An arginine on an exposed loop, with a second arginine directly after it, marked out this site on an HTH ArsR-type domain-containing protein from the candidate division NC10. The binder was an antibody Fv. All structures and effects on binding described here were predicted by a model and should be read as plausible estimates, since none was measured.

Target sequence, possibly a single domain of the protein: MKDMIRLLDALTNPTRMRLVRLLLREELCVCELVDALRTPQYKVSRHLSRLRNIGLVEARRNGRWMYYGIGRRVGLEGFHQDLLKVIDVHLNGSPEVRKDEIRLSRRLTMRRAGHCVVGKTCC

Starting Fv: VH: EVQLVESGGDLVKPGGSLKLSCAASRFTLSEYSMSWVRQTPDKRLEWVATINSYNGKTYYPDSVKGRFTISRDNAKNTLYLQMSSLRSEDTAMYYCARESFIPMDYWGQGTSVTVSS VL: DVVMTQTPLSLPVSLGDQASISCRSSQSVKNLFGNDQFHWYLQKPGQSPKVLMYKVSNRASGVSDRFSGSGSGTDFTLKISRVEAEDLGVYFCSQDLASSVTFGAGTKLELK

The two are predicted to dock like this:
């Protein structure tokens, strides 16, 4: 019960839903998320910290960059997997999410040797 | 650099018990899921335990379920594997490994366990 | 349990050769989001295993672009475009889709 409520609570925020959607597909650095969501870095970092605290998102340093991804063991929690899948499917129709994805796709072409680089508004 | 150092491997008799330790440095162990993987004398790799970072749930293959217990002490930044009812097939090099969205991205050097009469 | 079958078990090469290692899973390793939970590890002589490739085609940090991975579902391939001495060792495939983790028996890449 407690873990279900924590997951639902974490997803009752539009920015956190958009962050989770992008991270379902890719491991991303903060700068890439900032540019994709057009959201100030301090807000993105705060939301990522909350998602990390409940185990939905994990972080890993690679060189000078911190990368974020959906936690590897999230799929072992049947409720977590089911809820994320339902939300993911219904976000496919969202114009806001589509704009996020287009901006992210463009931002990812800037990577050098697979690594994050400084963006327009971050880092 | 992330470091994992296993210890506590020994020679034990069948039916015996042993507790392995894995000291973690340069990262906070509680932020990552952690696993034990063993390499048997024929060089095959076998996963034996995982503990989840965020909820502390533990997972085991049937071959060790009920006999092995993974645990951690966050204050000491140390992972443990309590082994009981040891059998000759448990003879192996035991590694601890860190997990993230990159699976088992860091492994320790291993500690050797021999179960023999 | 998901059985991982590697071929060949031994792969003798000369330096500079292209090498190819196959791995087949007994069932699909694709999760609900379409990601194959399939990985490659390399164990060099006297060392612990190290992650080489994750989620089929992603190189781990410090892995040469001479390595590439491909495949989907149940059939996966690791290729080395030009074998160097540092590439010698045992390659293990692995899946971690559900609560369990399983490994292939290994492929020993060695000099002729």
């Amino acid at each position: 019960m407690k873990d279900m409520i924590r997951l639902l609570d974490a997803l009752t925020n539009p920015t956190r839903m958009r962050l989770v959607r992008l991270l379902l597909r890719e491991e991303l650095c903060v700068c890439e998320l900032v540019d994709a969501l057009r959201t100030p870095q301090y807000k993105v970092s705060r939301h990522l910290s909350r998602l990390r605290n409940i185990g939905l998102v994990e972080a890993r340093r690679n060189g000078r960059w911190m990368y974020y991804g959906i936690g590897r063991r999230v799929g072992l929690e049947g409720f977590h997997q089911d809820l994320l899948k339902v939300i993911d499917v219904h976000l496919n129709g969202s114009p806001e999410v589509r704009k996020d994805e287009i901006r992210l796709s463009r931002r990812l072409t800037m990577r050098r040797a697979g690594h994050c680089v400084v963006g327009k508004t971050c880092c | 650099e992330v470091q994992l150092v296993e210890s506590g491997g020994d020679l034990v008799k069948p039916g015996g018990s042993l507790k392995l330790s894995c000291a973690a440095s340069r990262f906070t162990l509680s932020e990552y899921s952690m696993s034990w993987v063993r390499q048997t004398p024929d060089k095959r790799l076998e996963w034996v335990a995982t503990i989840n970072s965020y909820n502390g749930k533990t997972y085991y293959p049937d071959s060790v379920k009920g006999r092995f217990t993974i645990s951690r002490d966050n204050a000491k930044n140390t992972l443990y594997l309590q082994m009981s009812s040891l059998r000759s097939e448990d003879t192996a090099m035991y590694y601890c490994a860190r997990e993230s969205f990159i699976p088992m991205d860091y492994w320790g050097q291993g500690t050797s366990v021999t179960v023999s009469s | 349990d998901v059985v991982m079958t590697q071929t060949p078990l031994s792969l003798p090469v000369s330096l500079g050769d292209q090498a190819s290692i196959s791995c087949r899973s007994s069932q699909s390793v694709k999760n609900l989001f379409g990601n194959d939970q399939f990985h490659w590890y390399l164990q060099k002589p006297g060392q612990s295993p190290k992650v080489l490739m994750y989620k089929v085609s992603n190189r781990a940090s410090g892995v040469s672009d001479r390595f590439s991975g491909s495949g989907s579902g149940t059939d996966f391939t690791l290729k080395i475009s030009r074998v160097e001495a540092e590439d010698l060792g045992v390659y293990f495939c692995s899946q971690d889709l559900a609560s369990s983790v399983t490994f292939g028996a290994g492929t020993k890449l060695e000099l002729k």

Residues are numbered sequentially along each chain rather than by an antibody scheme. Binder residues carry the prefix VH or VL, and unprefixed residues belong to the target.

In the starting model, the loop arginines Arg72 and Arg73 paired with VH Glu99, and Arg72 also with VL Asp96. VH Phe101 lay across the target's strands, CDR-H2 reached Ile54, Leu76 and Glu77, and VL Phe33 rested against a helical surface. A script chose the substitutions, and each step was compared with the baseline, the best design up to that point.

## Step 1: CDR-H3 and CDR-L1

VH P103K with VL F33L was predicted to impair binding severely. VH Pro103 had rested against Arg72, and VL Phe33 against Leu24, Leu84, Lys85 and Asp88. The variant could not be placed reliably on the target. A lysine beside Arg72 may have been repelled, and leucine offers less surface than phenylalanine, but the two effects could not be separated. Both were discarded.

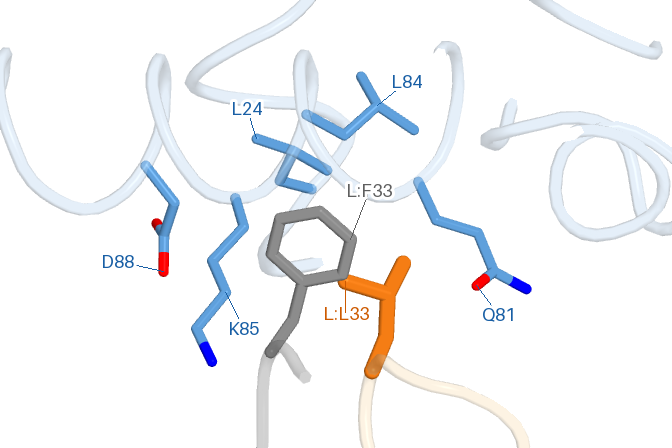
VL F33L near Leu24, Leu84, Lys85 and Asp88, with the old side chain in gray, the new one in orange and target residues in blue. These views use one predicted model apiece and draw its polar contacts as dashes; only those that persist from model to model count as bonds in the text.

## Step 2: CDR-H3 and CDR-L3

Combining VH S100E with VL D96W was expected to hurt badly. VH Ser100 had only grazed Glu58, Arg60 and Arg72, whereas VL Asp96 had formed a salt bridge with Arg72. No dependable binding geometry emerged. Tryptophan could not preserve that charge pair, and the new glutamate may have come too close to Glu58. The starting design remained the baseline.

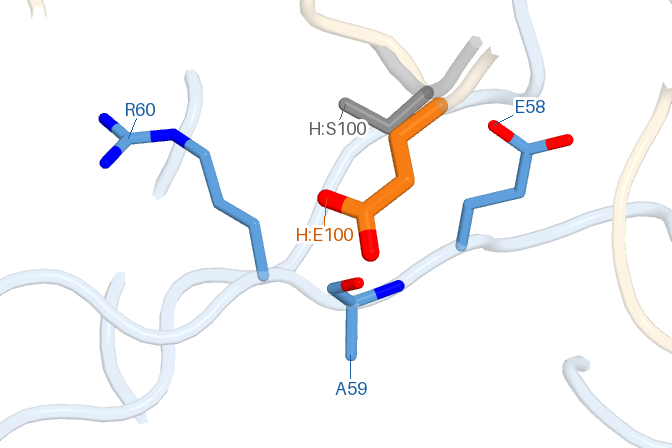
VH S100E beside Glu58, Ala59 and Arg60.

## Step 3: Three CDR-H3 positions and CDR-L2

VH S100T, I102V and D105E, together with VL N58K, were predicted to improve binding. VH Thr100 settled against Glu58, which serine had hardly reached. VH Val102 and Glu105 kept their predecessors' contacts with Arg60, including the salt bridge. VL Lys58, replacing an asparagine with no persistent partner, paired with Glu26 and lay against Glu27.

Elsewhere, the framework residue VL Tyr54 gained a hydrogen bond and close contact with Glu27, and VH Arg98 no longer sat near the like charge of Arg60. Better charge matching plausibly contributed, although no substitution was tested alone. All four entered the baseline.

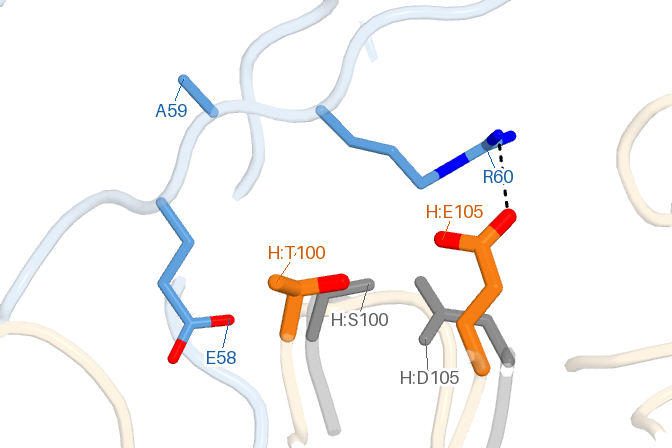
VH S100T and D105E with Glu58, Ala59 and Arg60.

## Step 4: CDR-H2, CDR-H3 and CDR-L1

A sharp drop in predicted binding followed VH N55L, Y59F and T100H with VL L32R. In the baseline, VH Asn55 had hydrogen-bonded to Asp3 and Glu77, VH Tyr59 had touched Leu76, and VH Thr100 had met Glu58. VL Leu32 had contacted Gln81 and, through its backbone, Lys85. The variant's position was too uncertain to interpret, but leucine cannot make asparagine's side-chain hydrogen bonds, and arginine near Lys85 risks repulsion. None was kept.

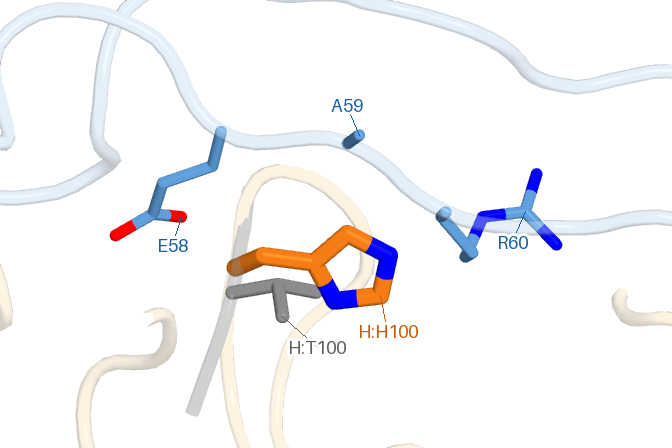
VH T100H next to Glu58, Ala59 and Arg60.

## Step 5: Three aromatics and a lysine

VH Y59I and F101E with VL F33Y and K58H were predicted to destabilize the complex greatly. VH Phe101 had covered Glu27 and the strand residues Glu58 to Arg60 and Tyr67 to Gly69, with a backbone hydrogen bond to Glu58. Glutamate would replace that broad ring with a negative charge near two target acids. The other substitutions altered residues facing Leu76, the Leu24 patch and Glu26, so the cause stayed ambiguous. The model found no convincing arrangement, and the baseline stood.

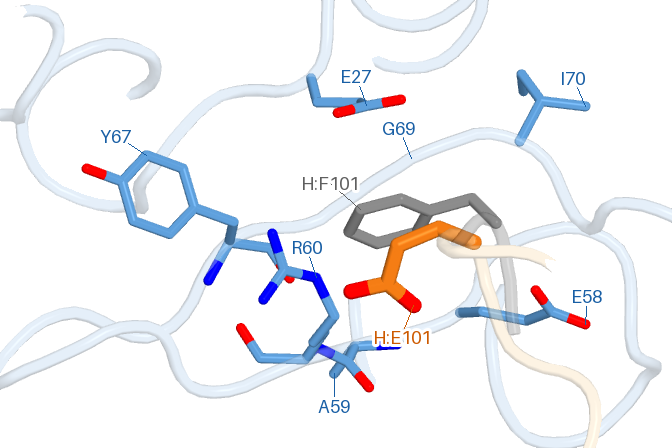
VH F101E, laid onto the earlier design's pose, among Glu27, Glu58, Arg60, Tyr67 and Gly69.

## Step 6: Two asparagines

The pair VH N52I and VL N31E was expected to help. VH Asn52 had merely brushed Arg73, whereas isoleucine nestled against it, probably because an arginine's hydrocarbon stem suits a nonpolar neighbour. VL Asn31 had been marginally near Gln81, and the glutamate found no lasting partner.

VH Thr100 gained contact with Arg60 and a backbone hydrogen bond to Arg72. VH Thr50 lost its close fit against Arg73, and VL Leu32 its backbone bond to Lys85. Both substitutions were carried forward.

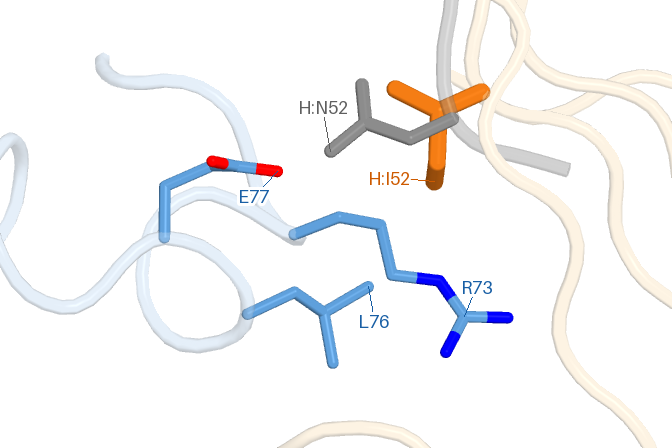
VH N52I with Arg73, Leu76 and Glu77.

## Step 7: Two charged positions

VH E105N with VL K55R was predicted to diminish binding. VH Glu105 had been salt-bridged to Arg60, but the neutral asparagine made no consistent contact. VL Arg55 retained the positive charge yet gave up the lysine's bridge to Glu27, only skimming Ile70. New hydrogen bonds from VH Tyr59 to the Leu76 backbone and Glu77 apparently did not offset the lost charge pairs, and the variant was dropped.

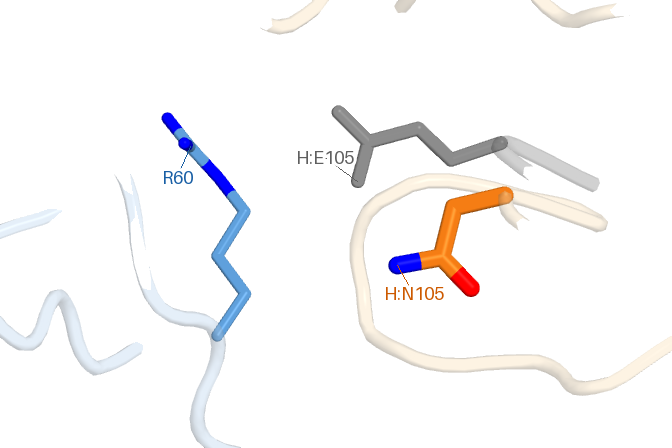
VH E105N opposite Arg60.

## Step 8: Charges in VH and VL

VH N55R and E99R, made with VL Y54S and K58D, were expected to hurt considerably. VH Glu99 had bridged Arg72 and Arg73, so its reversal would bring three arginines together. VL Asp58 would put an acid where lysine had lain against Glu27, while the hydrogen-bonding side chains of VL Tyr54, at Glu27, and VH Asn55, at Glu77, were also replaced. Repulsion was a reasonable inference, though no trustworthy complex was obtained to check it. The baseline was unchanged.

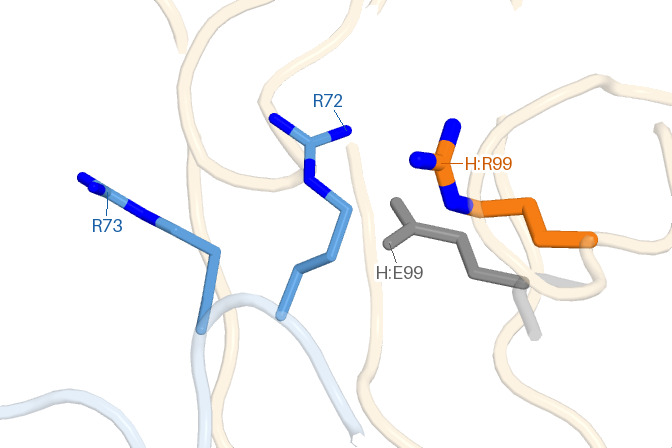
VH E99R facing Arg72 and Arg73.

## Step 9: Three VH positions and CDR-L1

With VH Y54R, T100G and M104I and VL L32K, the complex was predicted to be strongly destabilized. VH Tyr54 had lain on Ile54, Gly55 and His80, hydrogen-bonding to the histidine. VH Thr100 had engaged Arg60 and Arg72, VH Met104 had just reached Arg72, and VL Leu32 had touched Gln81 and Lys85. The variant had no well-defined placement. Added positive charge on a largely basic surface, or a loop loosened by glycine, could have been responsible. All four were rejected.

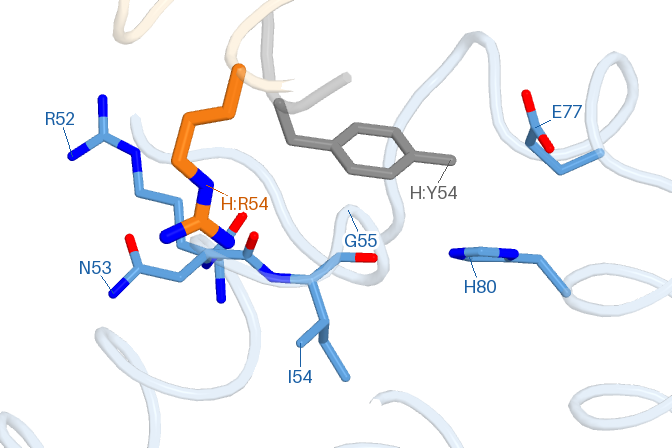
VH Y54R, laid onto the earlier design's pose, near Arg52, Ile54, Gly55 and His80.

## Step 10: A methionine and a leucine

VH M104F and VL L97D were predicted to boost binding. The new phenylalanine only skirted Arg72 and Arg73, much as methionine had skirted Arg72, and VL position 97 lacked a stable target contact before and after. Direct contacts therefore did not explain the gain.

The surroundings shifted, however. VH Thr50 regained its fit against Arg73, VL Ser61 hydrogen-bonded to Arg60, and VL Ala98 met Gly75, while the VH Thr100 bond to Arg72 and the VL Leu32 contacts with Gln81 and Lys85 disappeared. This design became the baseline.

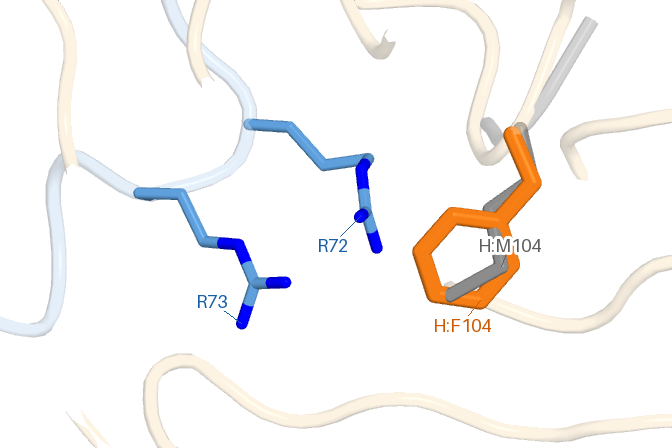
VH M104F near Arg72 and Arg73.

## Step 11: A glutamate and a lysine

Introducing VH E99S and VL K30R was predicted to impair binding. Serine scarcely reached Arg72 and made neither of the glutamate's salt bridges, and VH Thr50 also let go of Arg73. VL position 30 stayed peripheral, near Gly75, with either side chain. The lost acid was thus the likelier cause, despite a new bridge from VL Lys58 to Glu27. Neither substitution was retained.

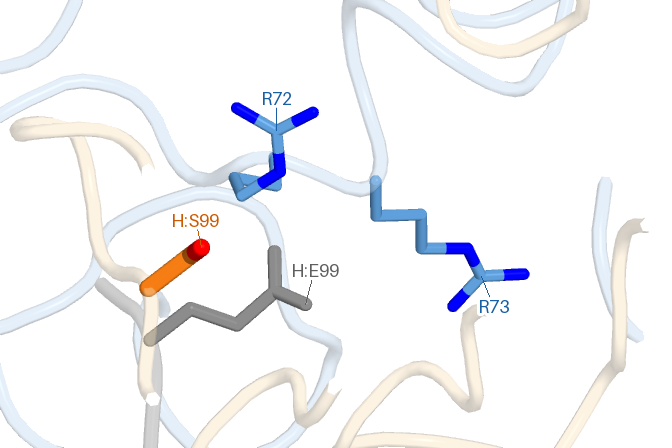
VH E99S with Arg72 and Arg73.

## Step 12: Two CDR-H2 positions

VH Y54N with VH K57N was expected to hurt. VH Asn54 hydrogen-bonded to the Asn53 backbone but no longer covered Ile54 and Gly55. VH Asn57 stayed only loosely near Glu77, with which lysine had formed a salt bridge. Arg73 also lost its links to VH Thr50 and Glu99, suggesting that CDR-H2 helped to position its neighbours. The baseline was kept.

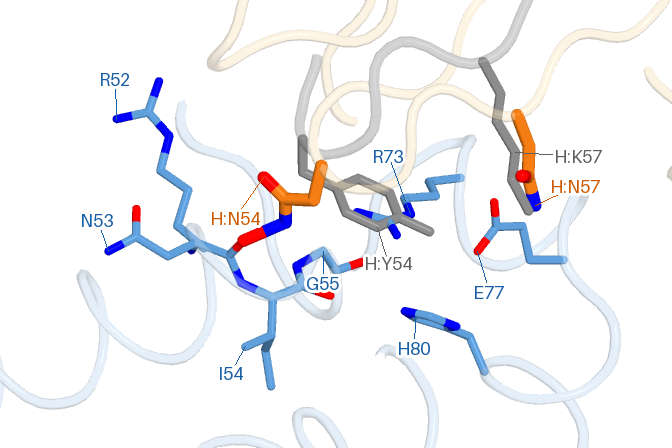
VH Y54N and K57N with Asn53, Ile54, Gly55, Arg73 and Glu77.

## Step 13: CDR-H2 and CDR-L1

VH I52Q combined with VL F33L was predicted to diminish binding markedly. Isoleucine had fitted against Arg73 and Leu76, whereas the polar glutamine made only glancing contacts. VL Leu33 still met Leu24, Lys85 and Asp88 but missed Leu84. VH Tyr54 also moved from Ile54 and Gly55 to Arg52, and VH Asn55 lost Glu77. Poorer nonpolar filling at both positions offered a plausible explanation, and the pair was set aside.

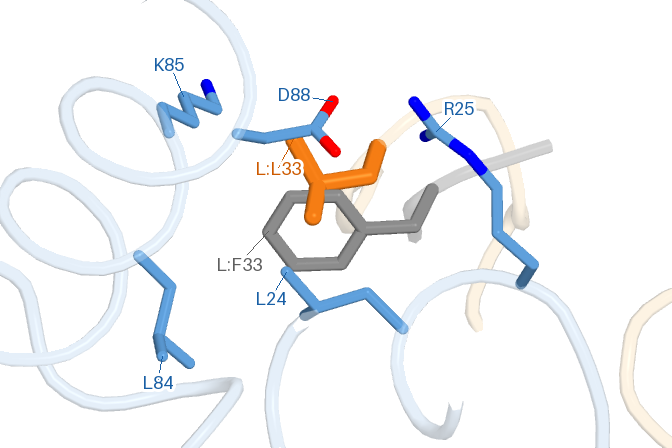
VL F33L among Leu24, Leu84, Lys85 and Asp88.

## Step 14: Two tyrosines and two VL positions

VH Y54A and Y59R with VL Q37N and D96L were predicted to impair binding substantially. VH Ala54 retained Ile54 but not Gly55, VH Arg59 still lay on Leu76, and VL position 37 remained at the fringe of Arg72. VL Leu96 touched Arg72 but could not balance its charge as aspartate had. That loss, with the smaller VH side chain and a broken bond between VH Asn55 and Glu77, probably outweighed new contacts with Arg52 and Asp3. None was adopted.

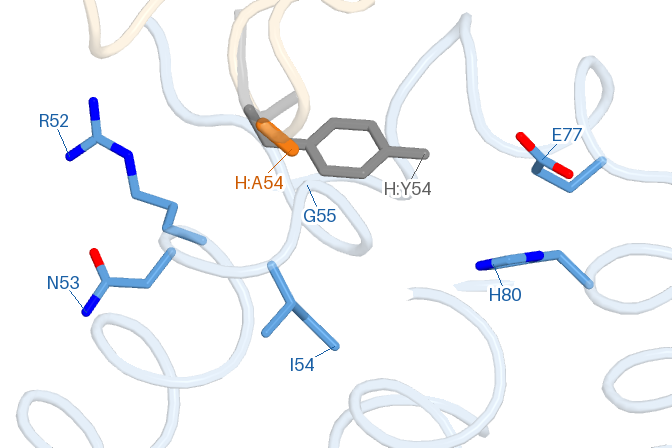
VH Y54A near Arg52, Ile54, Gly55 and His80.

## Step 15: The VH loops and VL framework

A large predicted destabilization accompanied VH Y32L, N55R and E105A with VL Y54H. VH position 32 was marginal with either residue. VH Arg55 exchanged the hydrogen bond to Glu77 for a salt bridge to Asp3, VH Ala105 abandoned Arg60, and VL His54 gave up tyrosine's hold on Glu27. VH Phe101 also lost its backbone bond to Glu58, and VH Val102 its contact with Arg60. Loosening along the strand was a likely contributor, and the baseline stood.

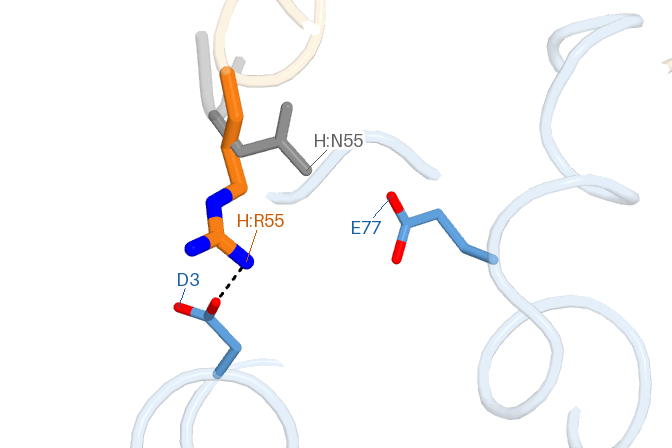
VH N55R with Asp3 and Glu77.

## What the target favored

The best design came from step 10 and was predicted to bind far better than the starting Fv, with a confidently modelled interface. It carried VH N52I, S100T, I102V, M104F and D105E, and VL N31E, N58K and L97D.

Final Fv: VH: EVQLVESGGDLVKPGGSLKLSCAASRFTLSEYSMSWVRQTPDKRLEWVATIISYNGKTYYPDSVKGRFTISRDNAKNTLYLQMSSLRSEDTAMYYCARETFVPFEYWGQGTSVTVSS VL: DVVMTQTPLSLPVSLGDQASISCRSSQSVKELFGNDQFHWYLQKPGQSPKVLMYKVSKRASGVSDRFSGSGSGTDFTLKISRVEAEDLGVYFCSQDDASSVTFGAGTKLELK

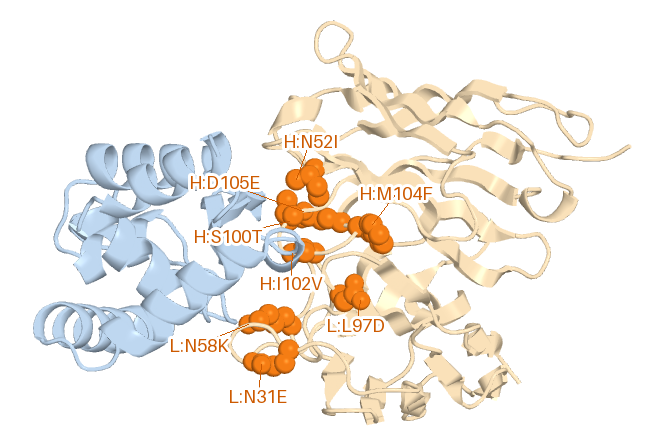
The whole final complex, with the target in pale blue, the binder in pale orange and side chains that differ from the start as orange spheres.

Because substitutions were always made in groups, preferences at single positions remained inferences. The predictions favored acids opposite the target's arginines: VH Glu99 at Arg72 and Arg73, VL Asp96 at Arg72, and VH Glu105 at Arg60. The target's acids suited lysines and hydrogen-bond donors, with VL Lys55 and Tyr54 at Glu27, and VH Lys57 and Asn55 at Glu77.

Between these charge pairs, the predictions favored aromatic rings on broad surfaces: VH Phe101 across the strands, VH Tyr54 over Ile54 and Gly55, and VL Phe33 on Leu24 and Leu84. Compact side chains served elsewhere, namely VH Ile52 against Arg73 and Leu76, and VH Thr100 and Val102 beside Arg60. They argued against neutralizing or reversing the paired charges, shrinking those rings, or placing positive side chains beside Arg72, Arg73 and Lys85.